# A helical minibinder against the C-deglycosylation enzyme beta subunit

## The starting design

The starting design is an 81-residue, four-helix minibinder resting on surface loops of the C-deglycosylation enzyme beta subunit from Micrococcales. Every structure and binding effect described here is computed, and none is measured.

The target sequence, which may be one domain of the protein: MSATDTILGADEVRIEESGTGSIRLRLPWYRSLAPSTIENATITVDGEKVPRESLTIEINGEAADLPTIAERWQETWFVQDRAILRFPASFLTGDSAEIAASLTLRIPYILTGPDSALSRTVHESRTLNVVTEDQK

The starting binder sequence: QYEKEIEEILKETKEIYDKYEEFKNDKRVRELVKSKELAKEIIEFGKEEMGLSKEEAIEFARDIMKEEALKYIKYKRKLNQ

The two are predicted to dock like this:
């Protein structure tokens, strides 16, 4: 798989004591982008689609839902860093889960028309290990 | 096709990070500087999307990899102040 075609940045779904799950996302682009370039994100866990409104993404230590992340155009998501996608996961009980995630990026400096820029969606599906975080 | 040039780009990029002790053992930086696919994809982007010659695309990739390294280093060191 190429560096621009993958988004799962770790082998694990982490479960917090609250029941919140998290996965690590890698930036599927060849250079750093602002967090606001994230137009959409999705995750399906063991075939169950997680509501988009319940998702948050943490970049640079700051978590935001999708509408709020769209306002973060002055920051940078670096190719070297992983973002943290969080979602409700209290229903997870096994040692592994099938994770299907997607990330849609709009690349502002590649124009496809007068009011449009290149938009690309990357999809990746893998079975990940479920680990519980006991200490914070 | 451009394997030698890619290896040179990765080596030069690694040398930039290696000037800073906090990055010598950074796991993600180490993985990045060993990944030939990223450098190859930048070269191909330069050729296919920017119309660059082979030599121009290689230099484009070299510049991008160095620029990304320097931006990251500057950002992470600023956070530690």

Helices 3 and 4 supply most of the interface. L38, I42, F45 and I64 gather around the target's Y30, while E41 hydrogen-bonds to the target's N-terminus. E67 and E68 form salt bridges with target R31, and E68 also hydrogen-bonds to the backbone and side chain of target S32. Farther along helix 4, Y72 and Y75 lie against target F78. From the first two helices, Y17, R28 and L32 reach target Q80.

Each mutant is built on, and compared with, the best design so far, called the incumbent. Residues belong to the binder unless marked as the target's.

## Helices 3 and 4 against the target loops

The first mutant combines M50F and Y75F, and predicted binding is stronger. M50 has no lasting contact, whereas F50 packs on target I110. F75 gives up the tyrosine's hydrogen bond to target N60 but rests against that residue and target F78. The pose also shifts: Y17 loses its bond to target Q80, R28 leaves the like-charged target R82 for a salt bridge with target D81, and E41 pairs with target R26. Added nonpolar contact and better charge pairing may both help. Both changes are carried forward.

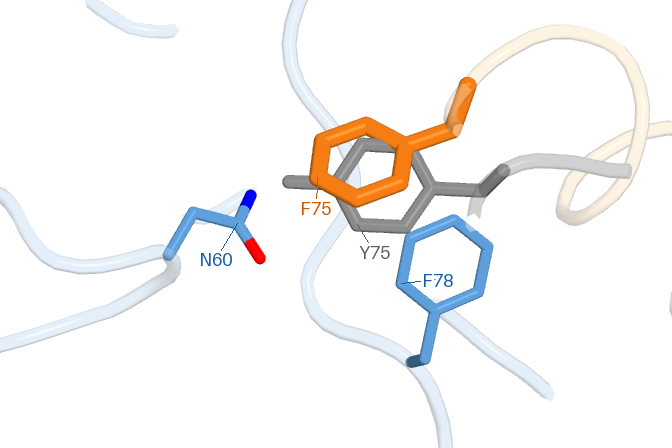
Y75F beside target N60 and F78, with the old side chain in gray, the new one in orange and target residues in blue. Dashes in these pictures mark polar contacts in a single prediction; a bond that most other predictions lack is treated as absent in the text.

With E44D and E67M, predicted binding is weaker. Position 44 stays off the target with either acid. E67 forms a salt bridge with target R31, which the neutral methionine only grazes, so the lost charge pair is the likelier cause. The incumbent stays.

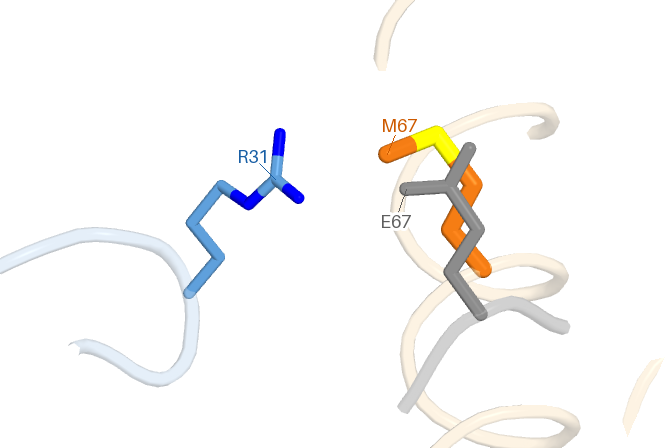
E67M beside target R31.

The pairing of E41Q with F60I is computed to be unfavorable. Q41 still rests on target A3 and trades the salt bridge with target R26 for a hydrogen bond. F60 packs on target Y30, a contact the smaller isoleucine does not keep. Either the softened polar interaction or the missing ring could account for the result, and neither change is kept.

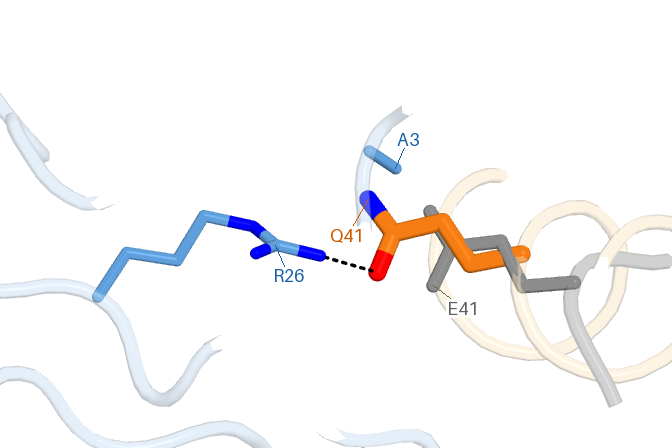
E41Q with target A3 and R26.

Next come M65S, K71R and F75E, and predicted binding is far weaker. No reliable pose emerges, so only the old contacts offer clues. M65 is off the interface, K71 touches target F78 near the like-charged target R31, and F75 packs on target N60 and F78. Arginine retains the positive charge, while glutamate puts a charge where a ring meets a ring, plausibly a poor exchange. The mutant is dropped.

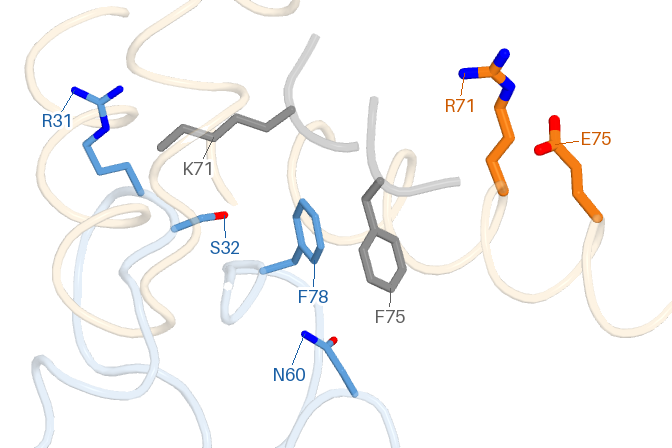
K71R and F75E, laid onto the earlier design's pose, near target R31, S32, N60 and F78.

## Helix 3 and the loop before it

Three asparagines, K34N, S35N and E41N, together make predicted binding stronger. Positions 34 and 35 have no steady hold on the target before or after. N41 keeps the packing on target A3 but loses the salt bridge with target R26, and F75 loses touch with target N60. The contacts do not explain the gain, though they suggest that this salt bridge is dispensable. This mutant becomes the incumbent.

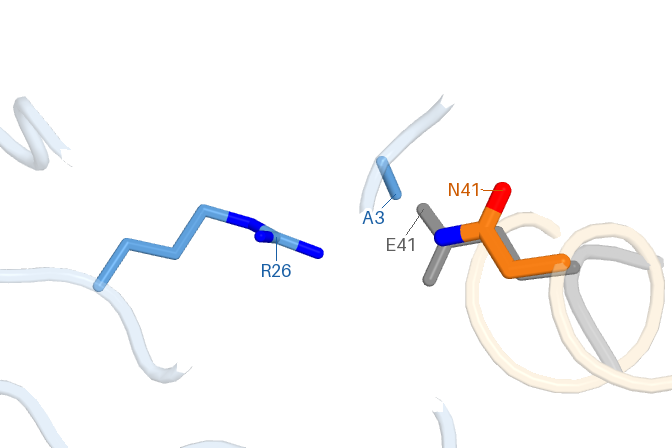
E41N with target A3 and R26.

F45L, E49D and F75W are computed to be strongly unfavorable as a set. F45 spans target T4, W29 and Y30, whereas leucine reaches only Y30. Position 49 makes no steady contact either way. W75 keeps target F78 and adds target N60, and new hydrogen bonds appear elsewhere, but E68 loses its salt bridge with target R31. The additions apparently cannot make up for that loss and the thinner packing at 45. The incumbent is unchanged.

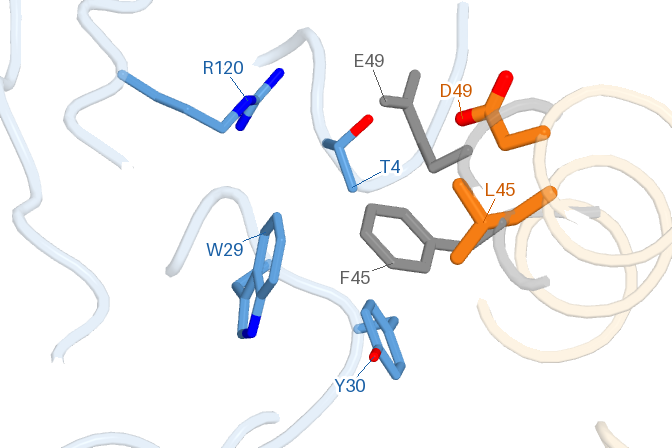
F45L and E49D with target T4, W29, Y30 and R120.

## Position 71 and the binder's periphery

For the mutant carrying E21P and K71L, predicted binding is stronger. Position 21 lies in a loop and does not engage the target as either residue. L71 preserves the lysine's packing on target F78 while removing a positive charge from beside target R31. Relief of that repulsion is a reasonable explanation, although the proline could contribute by stiffening its loop. Both changes join the incumbent.

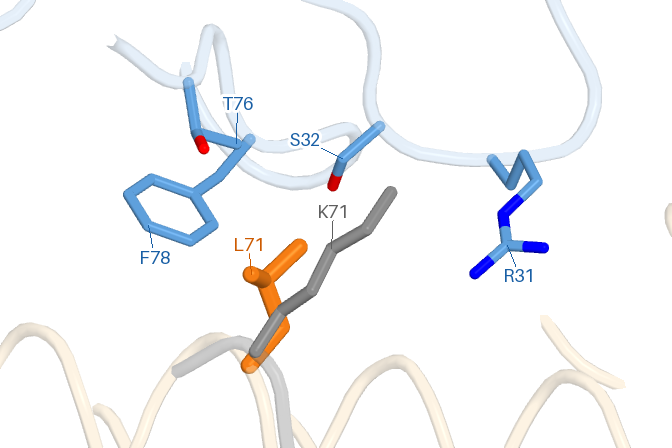
K71L among target R31, S32, T76 and F78.

E15K, E55K and L70I leave predicted binding about the same. None of these positions has a steady target contact before or after, which probably explains why even two charge reversals pass unnoticed. The changes are not adopted.

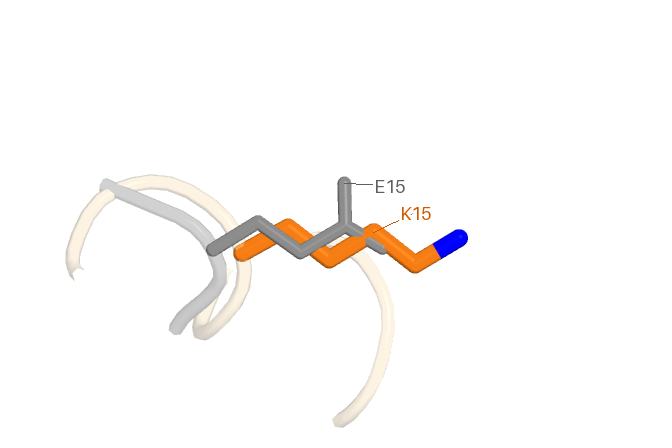
E15K, with no target residue close enough to be drawn.

Combining I42V, E68D and L71E makes predicted binding much weaker. V42 still packs on target Y30. The shorter D68 retains the salt bridge with target R31 and the bond to the backbone of target S32, but loses the packing and side-chain hydrogen bond with that serine. E71 exchanges packing on target F78 for a hydrogen bond to target T76. Helix 4 thus seems to loosen at two neighboring points, and the incumbent holds.

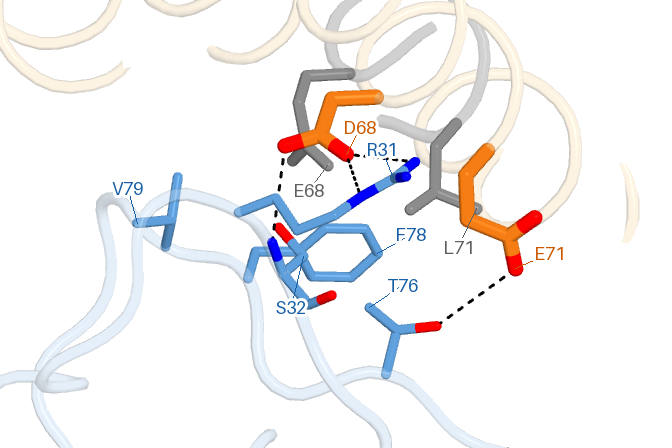
E68D and L71E with target R31, S32, T76, F78 and V79.

The combination of N35Q, L38G and L71I is computed to be unfavorable. N35 only brushes target Q80, and Q35 makes no steady contact. I71 keeps target F78 and adds target T76. The clearest loss is at 38, where leucine packs on target V79 in the incumbent and glycine has no side chain to offer. Glycine may also destabilize helix 3. None of the three is retained.

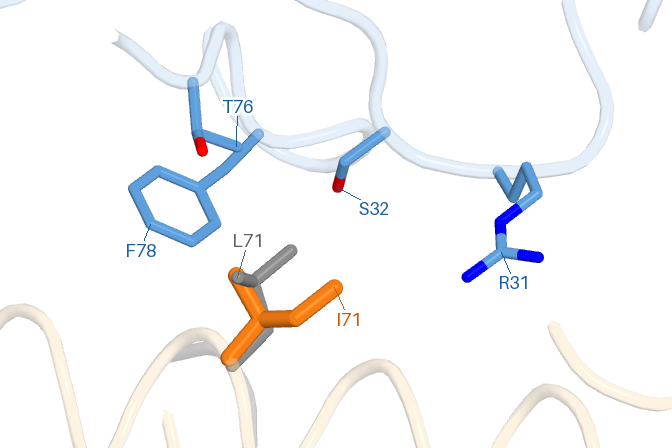
L71I among target R31, S32, T76 and F78.

## Around the target's R31 and S32

Predicted binding is weaker with I42V and E68Q. Valine again maintains the contact with target Y30. Glutamine has the reach of glutamate, keeping the hydrogen bonds to target S32 and touching target R31 and V79, but it cannot form the salt bridge. This points to a role for the charge at 68, although a cost from the smaller valine cannot be excluded. The incumbent remains.

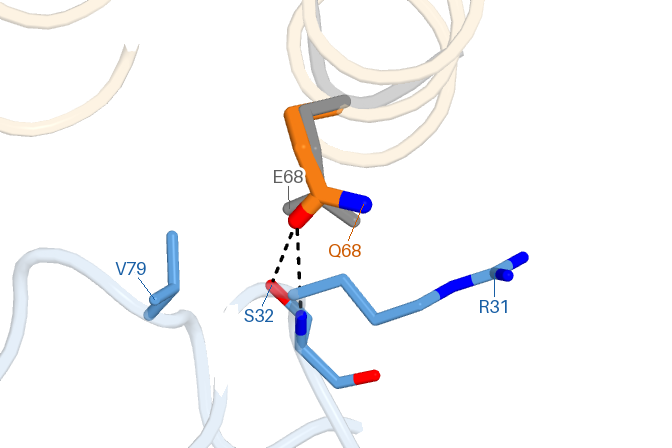
E68Q with target R31, S32 and V79.

A mutant with L38M and E67P is computed to be highly unfavorable. M38 loses the leucine's contact with target V79, and P67 merely rests on target R31 where glutamate forms a salt bridge. The pose shifts, bringing F50 to target L118 and moving F60 from target Y30 to target I110, while R28 loses its pairing with target D81. Proline lacks the backbone hydrogen a helix needs, so distortion of helix 4 may add to the damage. The mutant is set aside.

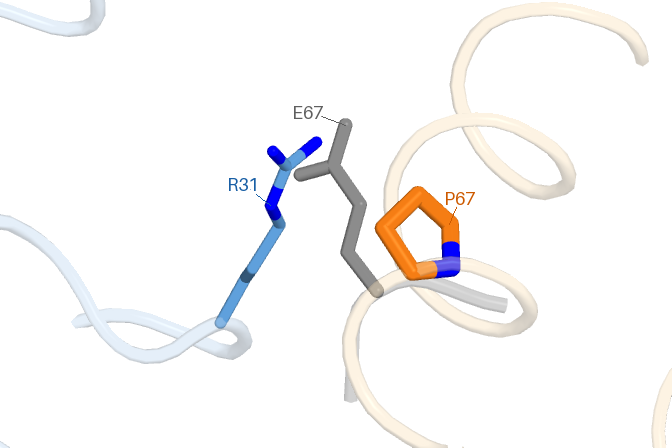
E67P beside target R31, with the old binder laid onto the new pose.

With D18E and E56Q, predicted binding is essentially unchanged. Both are conservative substitutions at positions that stay clear of the target, so there is little for the interface to register. The incumbent is kept.

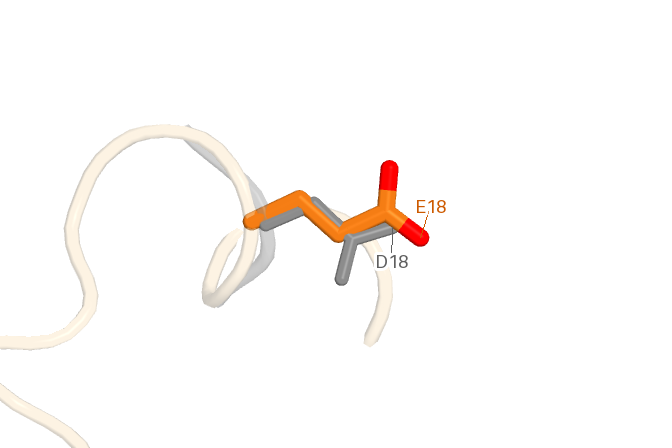
D18E, with no target residue near enough to be shown.

When I42V, E67A and E68L are made together, predicted binding is far weaker. The mutant cannot be placed on the target with confidence. In the incumbent, I42 touches target Y30, both glutamates pair with target R31, and E68 also bonds to target S32. Alanine and leucine can supply none of these polar side-chain interactions, which probably leaves the arginine and serine without partners. The changes are discarded.

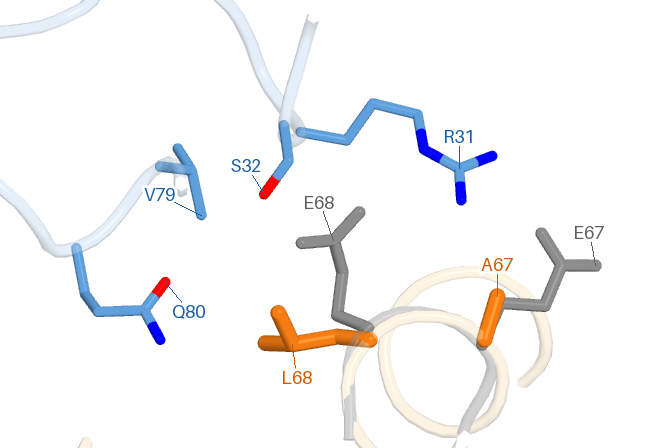
E68L and E67A, laid onto the earlier design's pose, near target R31, S32, V79 and Q80.

## The target's F78 and Y30

N35Q, N41Q and Y72T also go in as a group, and predicted binding is much weaker. Position 35 skims target Q80 as either amide. Q41 keeps target A3 and gains a hydrogen bond to target R26. T72, however, scarcely reaches target F78, on which the tyrosine packs, and I42 loses target Y30. Reduced packing on both target rings appears to outweigh the new bond. The incumbent stands.

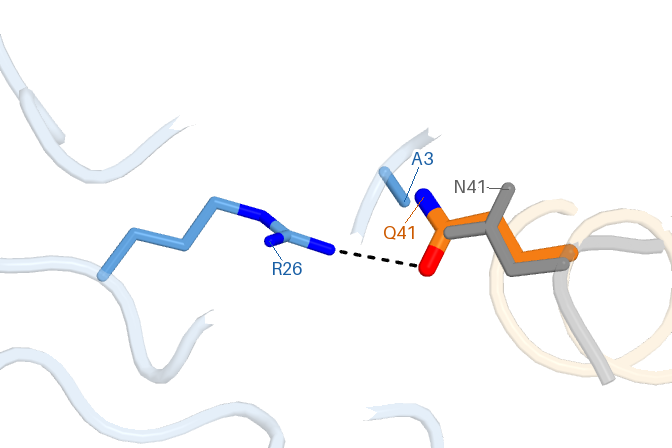
N41Q with target A3 and R26.

F50D with L71P is computed to be unfavorable. F50 packs on target Y30 in the incumbent, while aspartate makes no steady contact. P71 only grazes target T76 and F78, in place of the leucine's packing on F78, and may strain helix 4. New contacts from R28 to target F78 and from F75 to target N60 do not seem to compensate. Neither change is taken up.

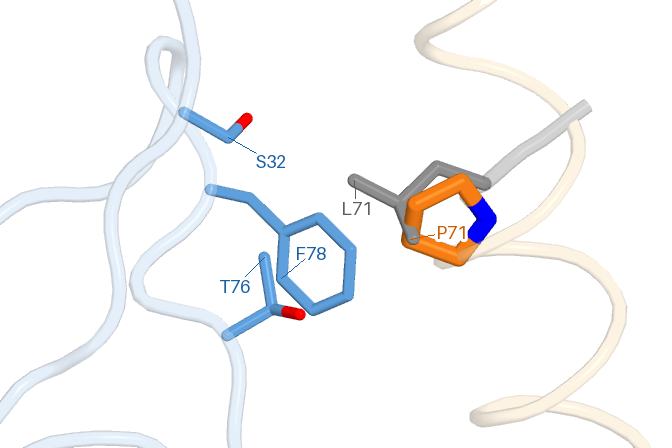
L71P near target S32, T76 and F78.

## Positions 28, 41 and the middle of helix 4

The pair N41Q and E68D makes predicted binding far weaker. Q41 packs on target A3, just as asparagine does. D68 here keeps the hydrogen bonds to target S32 but loses the salt bridge with target R31, the reverse of the compromise in the earlier aspartate mutant. R28 gains a bond to the backbone of target Q80. The two aspartate mutants suggest that this side chain is too short to serve both target residues fully. The incumbent carries on.

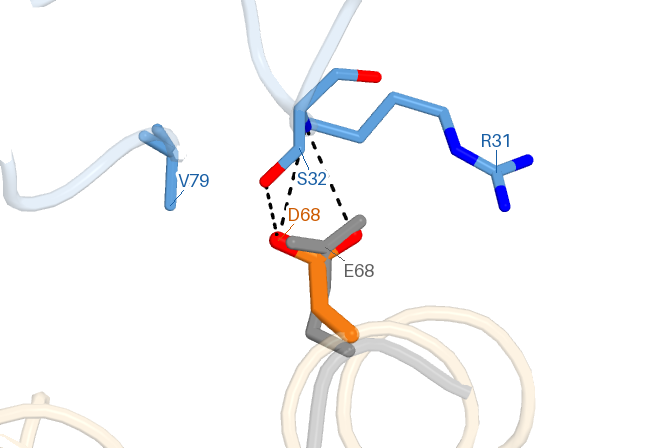
E68D with target R31, S32 and V79.

R28K and E68R together are computed to be strongly unfavorable. There is no trustworthy pose from which to read new contacts. Lysine could in principle preserve the salt bridge from R28 to target D81. Arginine at 68, by contrast, would face target R31 with a like charge in place of an opposite one, making it the likelier cause. The mutant is not kept.

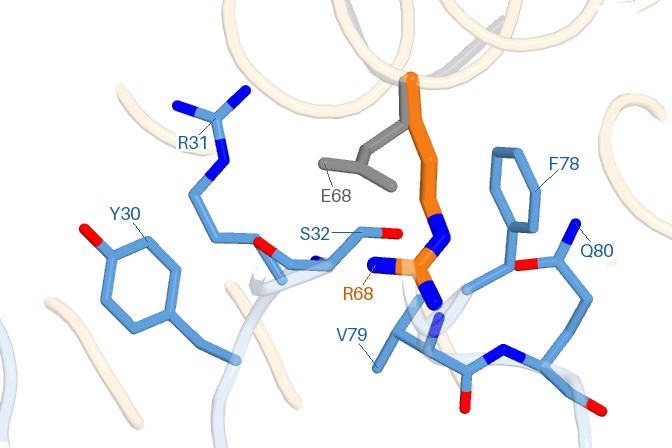
E68R, laid onto the earlier design's pose, among target Y30, R31, S32, F78, V79 and Q80.

With N41M, E67N and L71F, predicted binding is much weaker. M41 extends its packing from target A3 to target T4, W29 and Y30, and F71 adds target S32 and T76 to the contact with target F78. N67 has no steady contact in place of the salt bridge, and I64 also loses target R31. Broader packing does not appear to replace the hold on that arginine, and the bulkier residues may themselves displace it. The incumbent is retained.

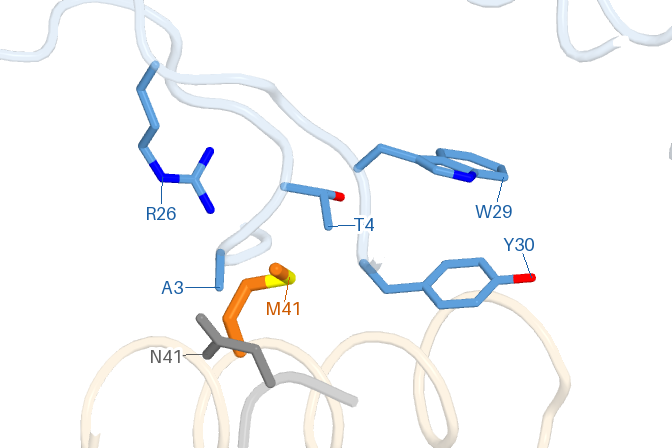
N41M among target A3, T4, R26, W29 and Y30.

## The final design

The best design is the incumbent established by E21P and K71L, which also carries K34N, S35N, E41N, M50F and Y75F. Its predicted binding is far stronger than that of the starting design, and its interface is modelled with confidence.

The final binder sequence: QYEKEIEEILKETKEIYDKYPEFKNDKRVRELVNNKELAKNIIEFGKEEFGLSKEEAIEFARDIMKEEALLYIKFKRKLNQ

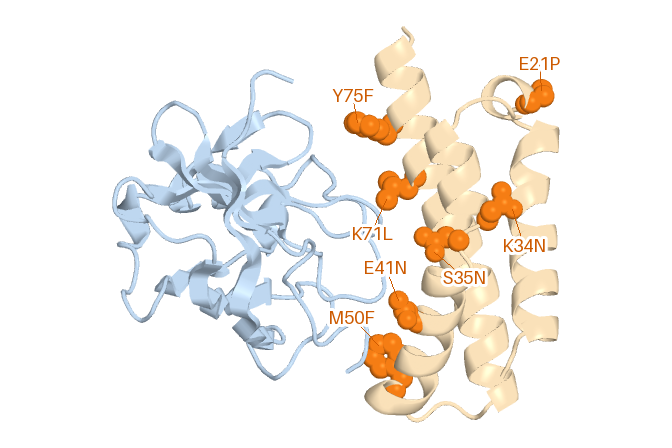
The whole final complex, with the target in pale blue, the binder in pale orange and side chains that differ from the start as orange spheres.

## What this target wants from a binder

The predictions favor a pair of acidic residues flanked by two nonpolar patches. Every mutant contains several changes, so the preferences at individual positions are inferences.

At the center, E67 and E68 pair with target R31, and E68 also bonds to target S32. Predicted binding is weaker in every mutant that replaces either. Position 68 appears to need both the charge and the length of glutamate.

On one side, I42, F45, F50, F60 and I64 surround target Y30, where the predictions favor full-sized hydrophobic side chains, with rings at 45, 50 and 60. On the other, L71, Y72 and F75 cover target F78, favoring leucine at 71 and aromatic rings at 72 and 75. At the edges, R28 pairs with target D81, L32 and L38 rest on target Q80 and V79 respectively, and the small, neutral N41 suffices against target A3.

The predictions argue against positive charge beside target R31, acids or smaller side chains in the nonpolar patches, and proline within helix 4. They give little reason to trade an established interaction for extra bulk or a peripheral hydrogen bond. Positions 15, 18, 55, 56 and 70, away from the interface, appear to tolerate the changes tried.